# Fitting a minibinder to the helical surface of ParA

The site on ParA, a chromosome partitioning protein from Enterobacterales, poses a problem of mixed chemistry. Its helices present leucines, isoleucines and phenylalanines among amides and charges of both signs. A binder has to cover the hydrophobic groups without stripping water from polar ones that it leaves unpaired.

The target sequence is: MFSLLKRFLSPDPTSGRHDNTNDNRIREIEEELAELESRLAQDPTHSETQKTLMIKYNQAIQLLASHPDYRDRVDTIFIQIDELRNTIRKNI

The starting minibinder, 86 residues long, is: SEEDLARALPELVRESEGLSPQQILRLMLRRVEGFIEAGDAISAVILKERAFAFYWKYVRYLGDEELREAVEEVERRVRRLFEASQ

Computed backbone of the complex, before any changes:
Amino acid sequence: MFSLLKRFLSPDPTSGRHDNTNDNRIREIEEELAELESRLAQDPTHSETQKTLMIKYNQAIQLLASHPDYRDRVDTIFIQIDELRNTIRKNI
Amino acid sequence: SEEDLARALPELVRESEGLSPQQILRLMLRRVEGFIEAGDAISAVILKERAFAFYWKYVRYLGDEELREAVEEVERRVRRLFEASQ
Repeated sequence: MFSLLKRFLSPDPTSGRHDNTNDNRIREIEEELAELESRLAQDPTHSETQKTLMIKYNQAIQLLASHPDYRDRVDTIFIQIDELRNTIRKNI
Repeated sequence: SEEDLARALPELVRESEGLSPQQILRLMLRRVEGFIEAGDAISAVILKERAFAFYWKYVRYLGDEELREAVEEVERRVRRLFEASQ
């Protein structure tokens, strides 16, 4: 019997570039967020974009939460998650 | 702490073998509550966000209203803890 959680927590193959610095990873995740936010602005009810953006916000918080310099950014992402959740509920 | 979180993840994986997505999520939420009770805001935030992503990927479509409410309550508690930790 396999563990779903083990697969969920396993490294993403696209993140297999193991020599990335912290600054590079932060830059990359911010670029991905910006693209997903742009896609969502063009199609606010697209459920796959909503789902992907929620997962990506989570990844950003996991990366940033232990870095004191990014405290304000983490607070902003919490707000963005809450706003996205409210939008999803209103759009049925 | 990072060490406490790093130990918790392999333990969660072992405990989750054979469990449904809903049961796995409840295990994850229980561990988040442990970090909340310990006052470990950073570990609580990180694990809660992993539980949240797991919910969206594997659990949300199941329509389990009790789990949705549990996720949202844990999220509110973690956010308050993080905001209070200065």

Each candidate makes one change to the current lead, initially the starting design, and is compared with it. All structures and binding effects here are computational predictions rather than experimental observations.

## 1. Phe82His

Phe82His, in the binder's fourth helix, is computed to be unfavorable. A hydrophobic ring becomes smaller and more polar, but neither this candidate nor the starting design can be placed reliably on ParA, so contacts cannot explain the result.

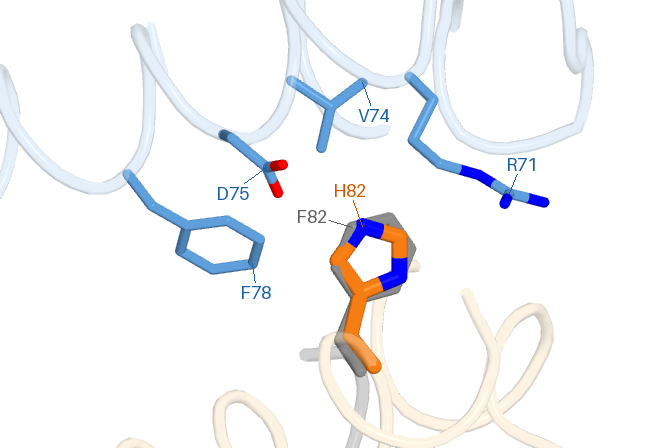
Phe82His with ParA Arg71, Val74, Asp75 and Phe78, showing the old side chain in gray, the new one in orange and target residues in blue. Only one of the repeated predictions is pictured each time, with dashes for its possible hydrogen bonds; the description keeps to bonds found in a majority of the models.

## 2. Glu2Pro

Glu2Pro, at the start of the first helix, is computed to be neutral. Proline is often tolerated in a helix's first turn, and here it makes no lasting contact with ParA. The starting design remains the lead.

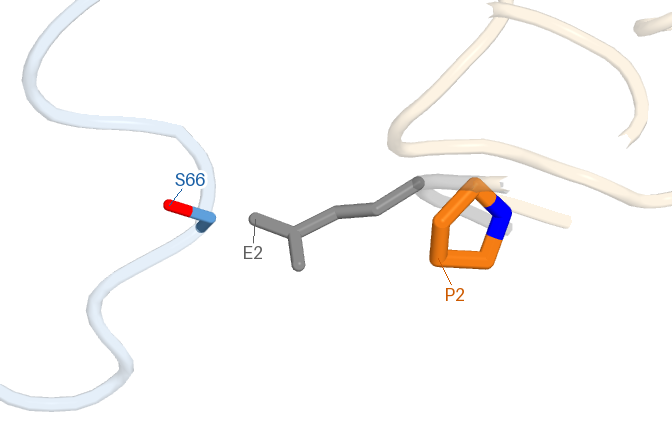
Glu2Pro, shown with ParA Ser66.

## 3. Glu72Phe

In the fourth helix, Glu72Phe is computed to be unfavorable. It exchanges a carboxylate for an aromatic ring, but with the binding geometry uncertain both before and after, the reason remains open.

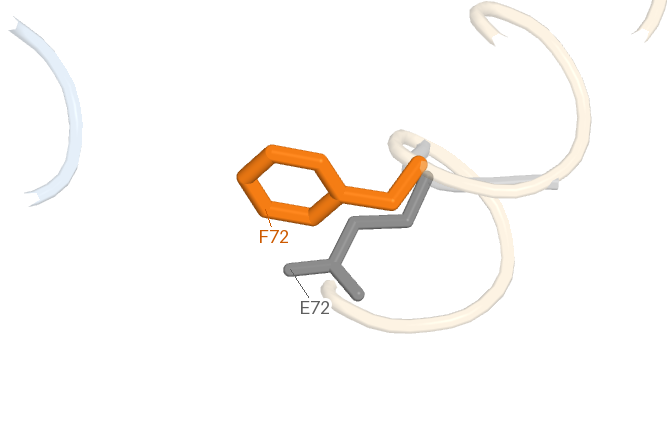
Glu72Phe, with the old binder overlaid on the new pose and no target residue near enough to draw.

## 4. Glu83Arg

Glu83Arg, near the end of the fourth helix, is computed to be strongly favorable and gives a new lead. The binder, previously without a reliable placement, now forms a salt bridge from Arg83 to ParA Asp75. A glutamate would presumably repel that aspartate, whereas arginine complements it.

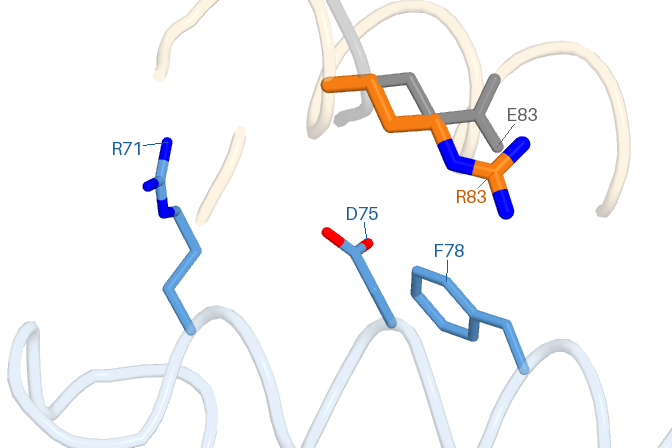
Glu83Arg beside ParA Arg71, Asp75 and Phe78.

## 5. Val13Met

The first-helix change Val13Met is computed to be neutral and is not kept. Valine rests against ParA Leu5 and Lys6, while methionine meets Lys6 and Leu9. Binder Leu9 and Leu12 also reach ParA Leu9, binder Pro21 trades ParA Leu4 for Met1, and binder Ser16 loses its hydrogen bond to ParA Ser3. Gains and losses appear to cancel.

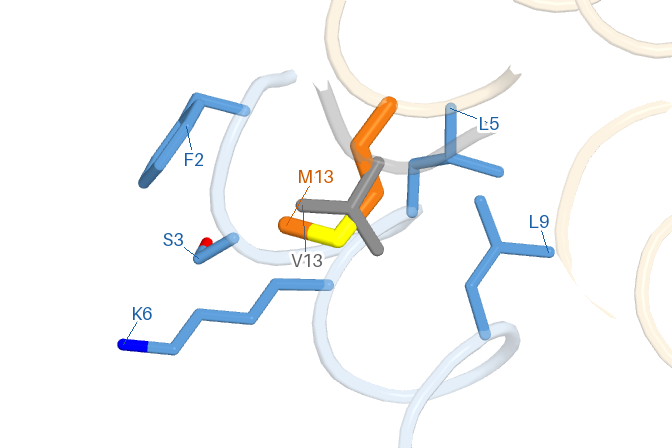
Val13Met among ParA Phe2, Ser3, Leu5, Lys6 and Leu9.

## 6. Phe52Asn

Phe52Asn, in the third helix, is computed to be strongly favorable and joins Arg83 in the lead. The phenyl ring lies against ParA Met54, Asn58 and Ile81, whereas asparagine only grazes Asn58. Its neighbors gain, however: binder Glu49 and the backbone of Ala53 now hydrogen-bond to ParA Asn58, and Ala53 also packs against it. The bulky ring probably keeps this target amide from its polar partners.

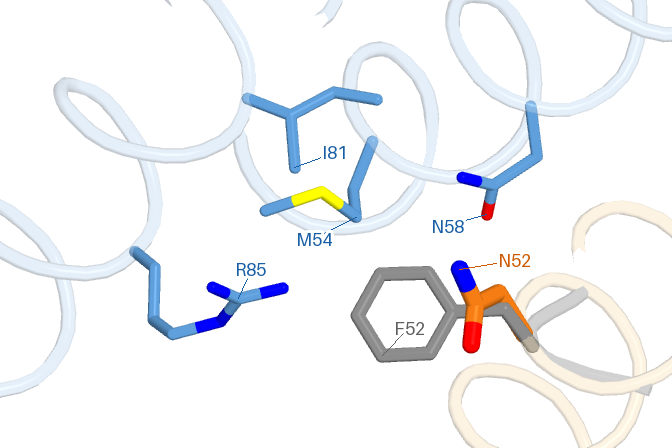
Phe52Asn with ParA Met54, Asn58, Ile81 and Arg85.

## 7. Val13Leu

With Val13Leu, the computed effect is neutral and the lead stands. Leucine retains the first helix's contacts with ParA Leu5 and Lys6 and adds ParA Leu9, which suggests that valine already supplies the useful packing.

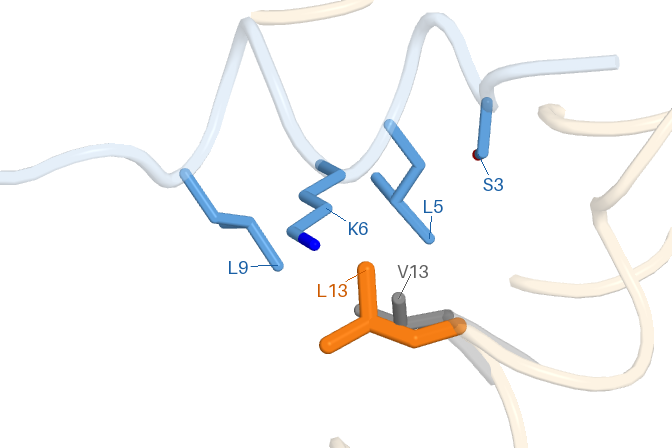
Val13Leu beside ParA Ser3, Leu5, Lys6 and Leu9.

## 8. Arg83Glu

Arg83Glu, which restores the starting residue, is computed to be strongly unfavorable, so Arg83 stays. The salt bridge to ParA Asp75 disappears, and glutamate finds no stable partner. On the third helix, binder Glu49 and Ala53 also lose their hydrogen bonds to ParA Asn58, and Ala53 its packing there. The charge pair thus seems to help seat the binder well beyond its own neighborhood.

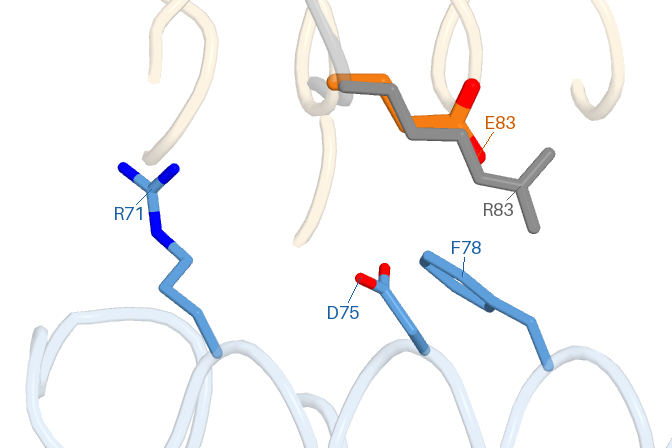
Arg83Glu with ParA Arg71, Asp75 and Phe78.

## 9. Leu12Tyr

Leu12Tyr, in the first helix, is computed to be neutral and is set aside. Leucine just brushes ParA Leu5, while tyrosine lies against Leu4 and the binder shifts. Binder Pro10, Val13 and Glu17 gain contacts with ParA Phe8, Leu4 and Leu5, respectively. In exchange, Val13 leaves ParA Lys6 and binder Ser16 leaves ParA Ser3 and Leu5, apparently an even trade.

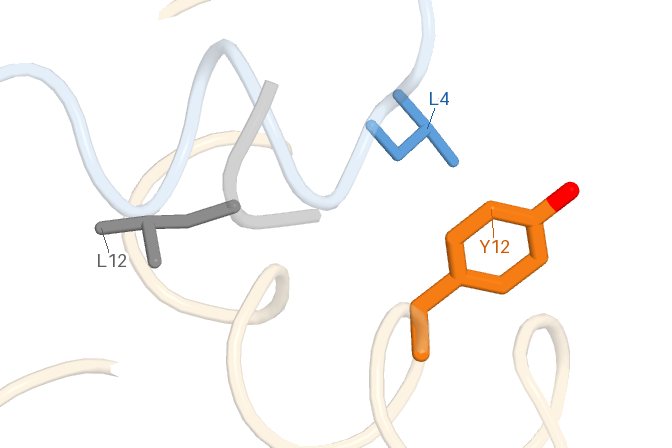
Leu12Tyr and ParA Leu4, with the old binder overlaid on the new pose.

## 10. Arg68Gln

For Arg68Gln, in the fourth helix, the computed outcome is neutral, leaving the lead unchanged. Arginine sits close to the similarly charged ParA Arg89, which glutamine only skims. Relieving that repulsion might be expected to help, but water may already screen it.

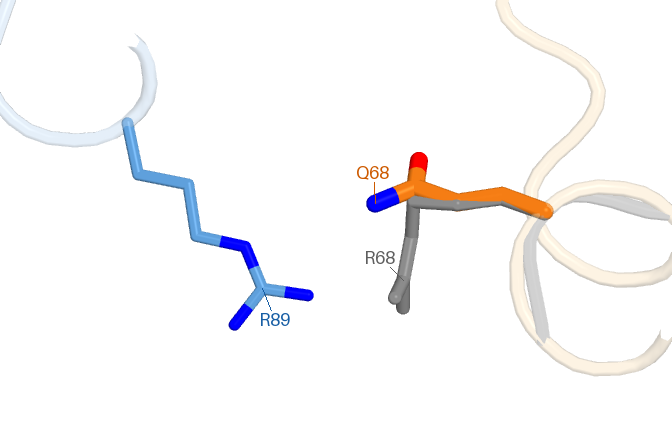
Arg68Gln near ParA Arg89.

## 11. Phe82Tyr

Phe82Tyr is computed to be neutral and is not adopted. Both rings sit against ParA Arg71, Val74 and Phe78, and the added hydroxyl picks up no hydrogen bond to the target.

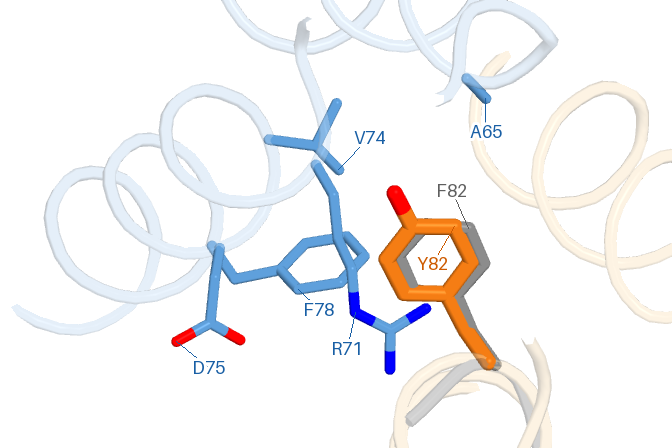
Phe82Tyr among ParA Ala65, Arg71, Val74, Asp75 and Phe78.

## 12. Glu49Ala

Glu49Ala, in the third helix, is computed to be favorable and is carried forward with Asn52 and Arg83. Alanine keeps the packing against ParA Asn58 and Ile61 but gives up glutamate's hydrogen bond to Asn58 and its contact with Gln62. Binder Asn52 now hydrogen-bonds to and packs against ParA Asn58 in place of binder Ala53, and binder Ile46 reaches ParA Ala65. The small side chain plausibly lets the helix settle better while avoiding the cost of partly burying a charge.

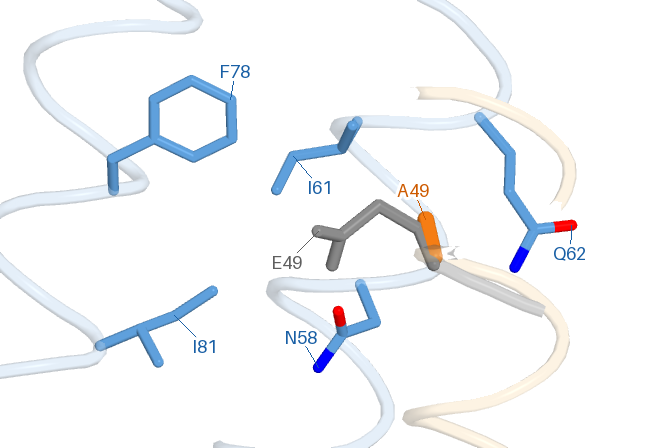
Glu49Ala with ParA Asn58, Ile61, Gln62, Phe78 and Ile81.

## 13. Val13Leu

Applied to the current lead, Val13Leu is again computed to be neutral, and valine stays. As before, leucine adds ParA Leu9 to the contacts with Leu5 and Lys6, with no predicted reward for the longer reach.

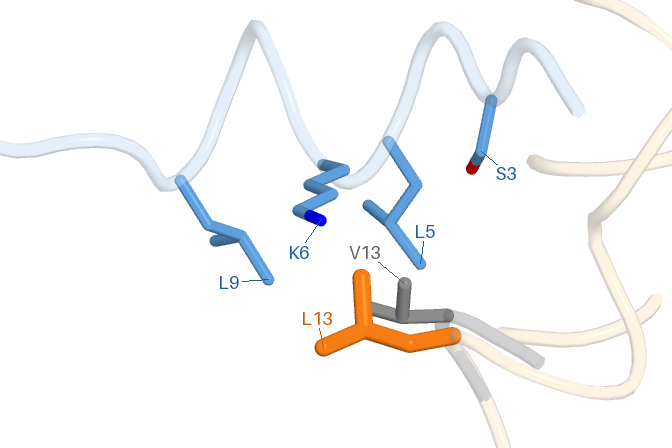
Val13Leu with ParA Ser3, Leu5, Lys6 and Leu9.

## 14. Ile46Asn

The third-helix change Ile46Asn is computed to be neutral and is not retained. Isoleucine's packing against ParA Gln62 and Ala65 gives way to a hydrogen bond with the Gln62 backbone. Binder Ile42 also loses ParA Ala65, and binder Arg50 loses ParA Leu9. The new polar bond may offset the lost packing.

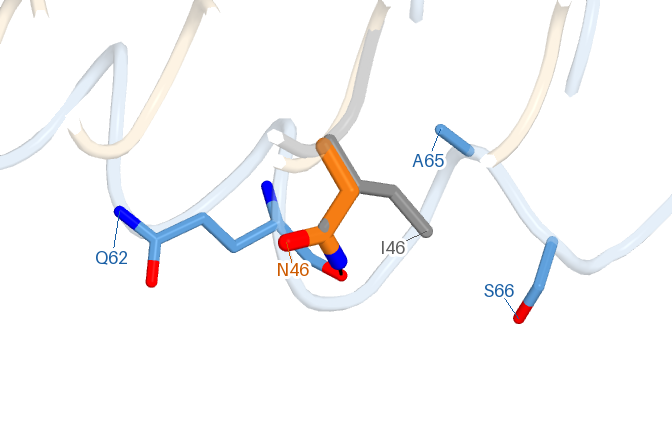
Ile46Asn beside ParA Gln62, Ala65 and Ser66.

## 15. Phe82Arg

Phe82Arg is computed to be neutral, so the lead keeps its ring. Arginine preserves the packing against ParA Val74 and Phe78, hydrogen-bonds to the Arg71 backbone and forms a salt bridge with Asp75. Losses elsewhere may balance this: binder Glu72 gives up its salt bridge to ParA Arg85, binder Arg79 its bond to the ParA Phe78 backbone, and binder Ile42 its contact with ParA Ala65.

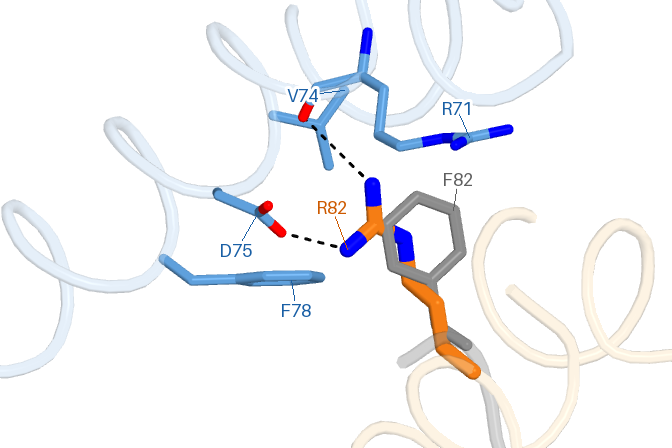
Phe82Arg with ParA Arg71, Val74, Asp75 and Phe78.

## 16. Glu2Pro

On the current lead, Glu2Pro is computed to be neutral and is left out. Neither residue engages ParA consistently, as suits a position outside the interface.

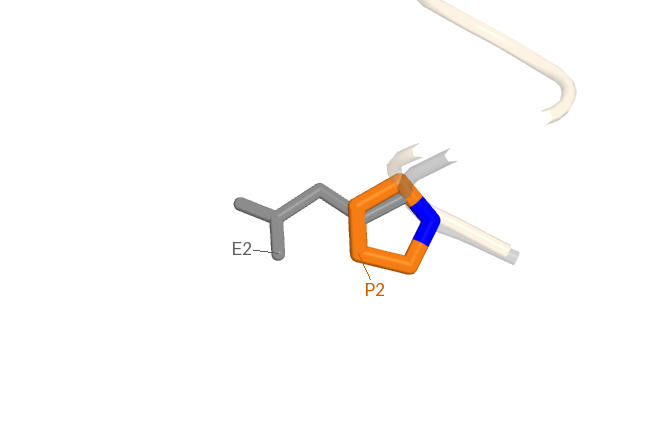
Glu2Pro, with no target residue near enough to draw.

## 17. Arg79Thr

Arg79Thr, in the fourth helix, is computed to be neutral, and the lead is unchanged. Threonine still touches ParA Phe78 but lacks arginine's hydrogen bond to that backbone and its salt bridge with ParA Asp82. Compensation may come from removing a positive charge near ParA Arg85, and from a new contact between binder Val45 and ParA Phe78.

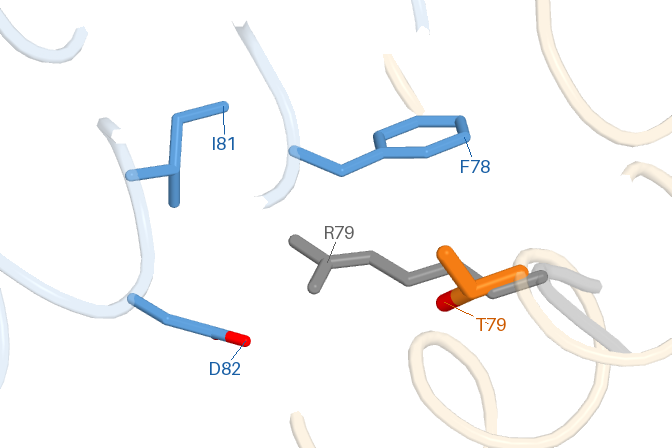
Arg79Thr beside ParA Phe78, Ile81 and Asp82.

## What ParA asks of a binder

The best design overall is candidate 12, carrying Glu49Ala/Phe52Asn/Glu83Arg. It is computed to be far more favorable than the start, with a confidently predicted interface.

Its sequence is: SEEDLARALPELVRESEGLSPQQILRLMLRRVEGFIEAGDAISAVILKARANAFYWKYVRYLGDEELREAVEEVERRVRRLFRASQ

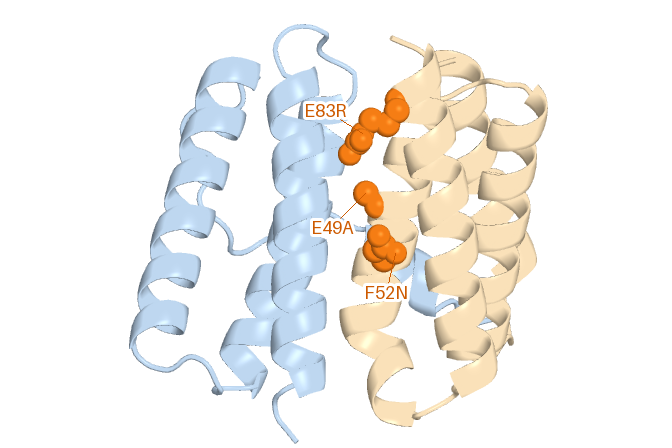
The final complex, with ParA in pale blue, the binder in pale orange and the Glu49Ala/Phe52Asn/Glu83Arg side chains as orange spheres.

The predictions most clearly favor arginine at binder position 83, opposite ParA Asp75, and modest side chains around ParA Asn58: alanine at 49 and a small amide at 52. They argue against glutamate at 83 or 49 and a bulky ring at 52.

Hydrophobic contacts fill out the modelled interface. Binder Val13, Ile24, Met28, Phe54 and Tyr58 cover the patch formed by ParA Leu4, Leu5 and Phe8, while binder Trp56 meets ParA Met54, Ile55 and Ile88. Of these binder positions only 13 is varied, and enlarging it gains nothing.

On the fourth helix, binder Glu72 pairs with ParA Arg85 and Arg89, and position 82 accepts phenylalanine, tyrosine or arginine against ParA Val74 and Phe78. Phenylalanine at 72 and histidine at 82 are disfavored, though only tested in a binder with no reliable placement. Positions 2, 12, 46, 68 and 79 tolerate the alternatives tried. Above all, the predictions favor a binder that complements ParA Asp75 and leaves ParA Asn58 room to form hydrogen bonds.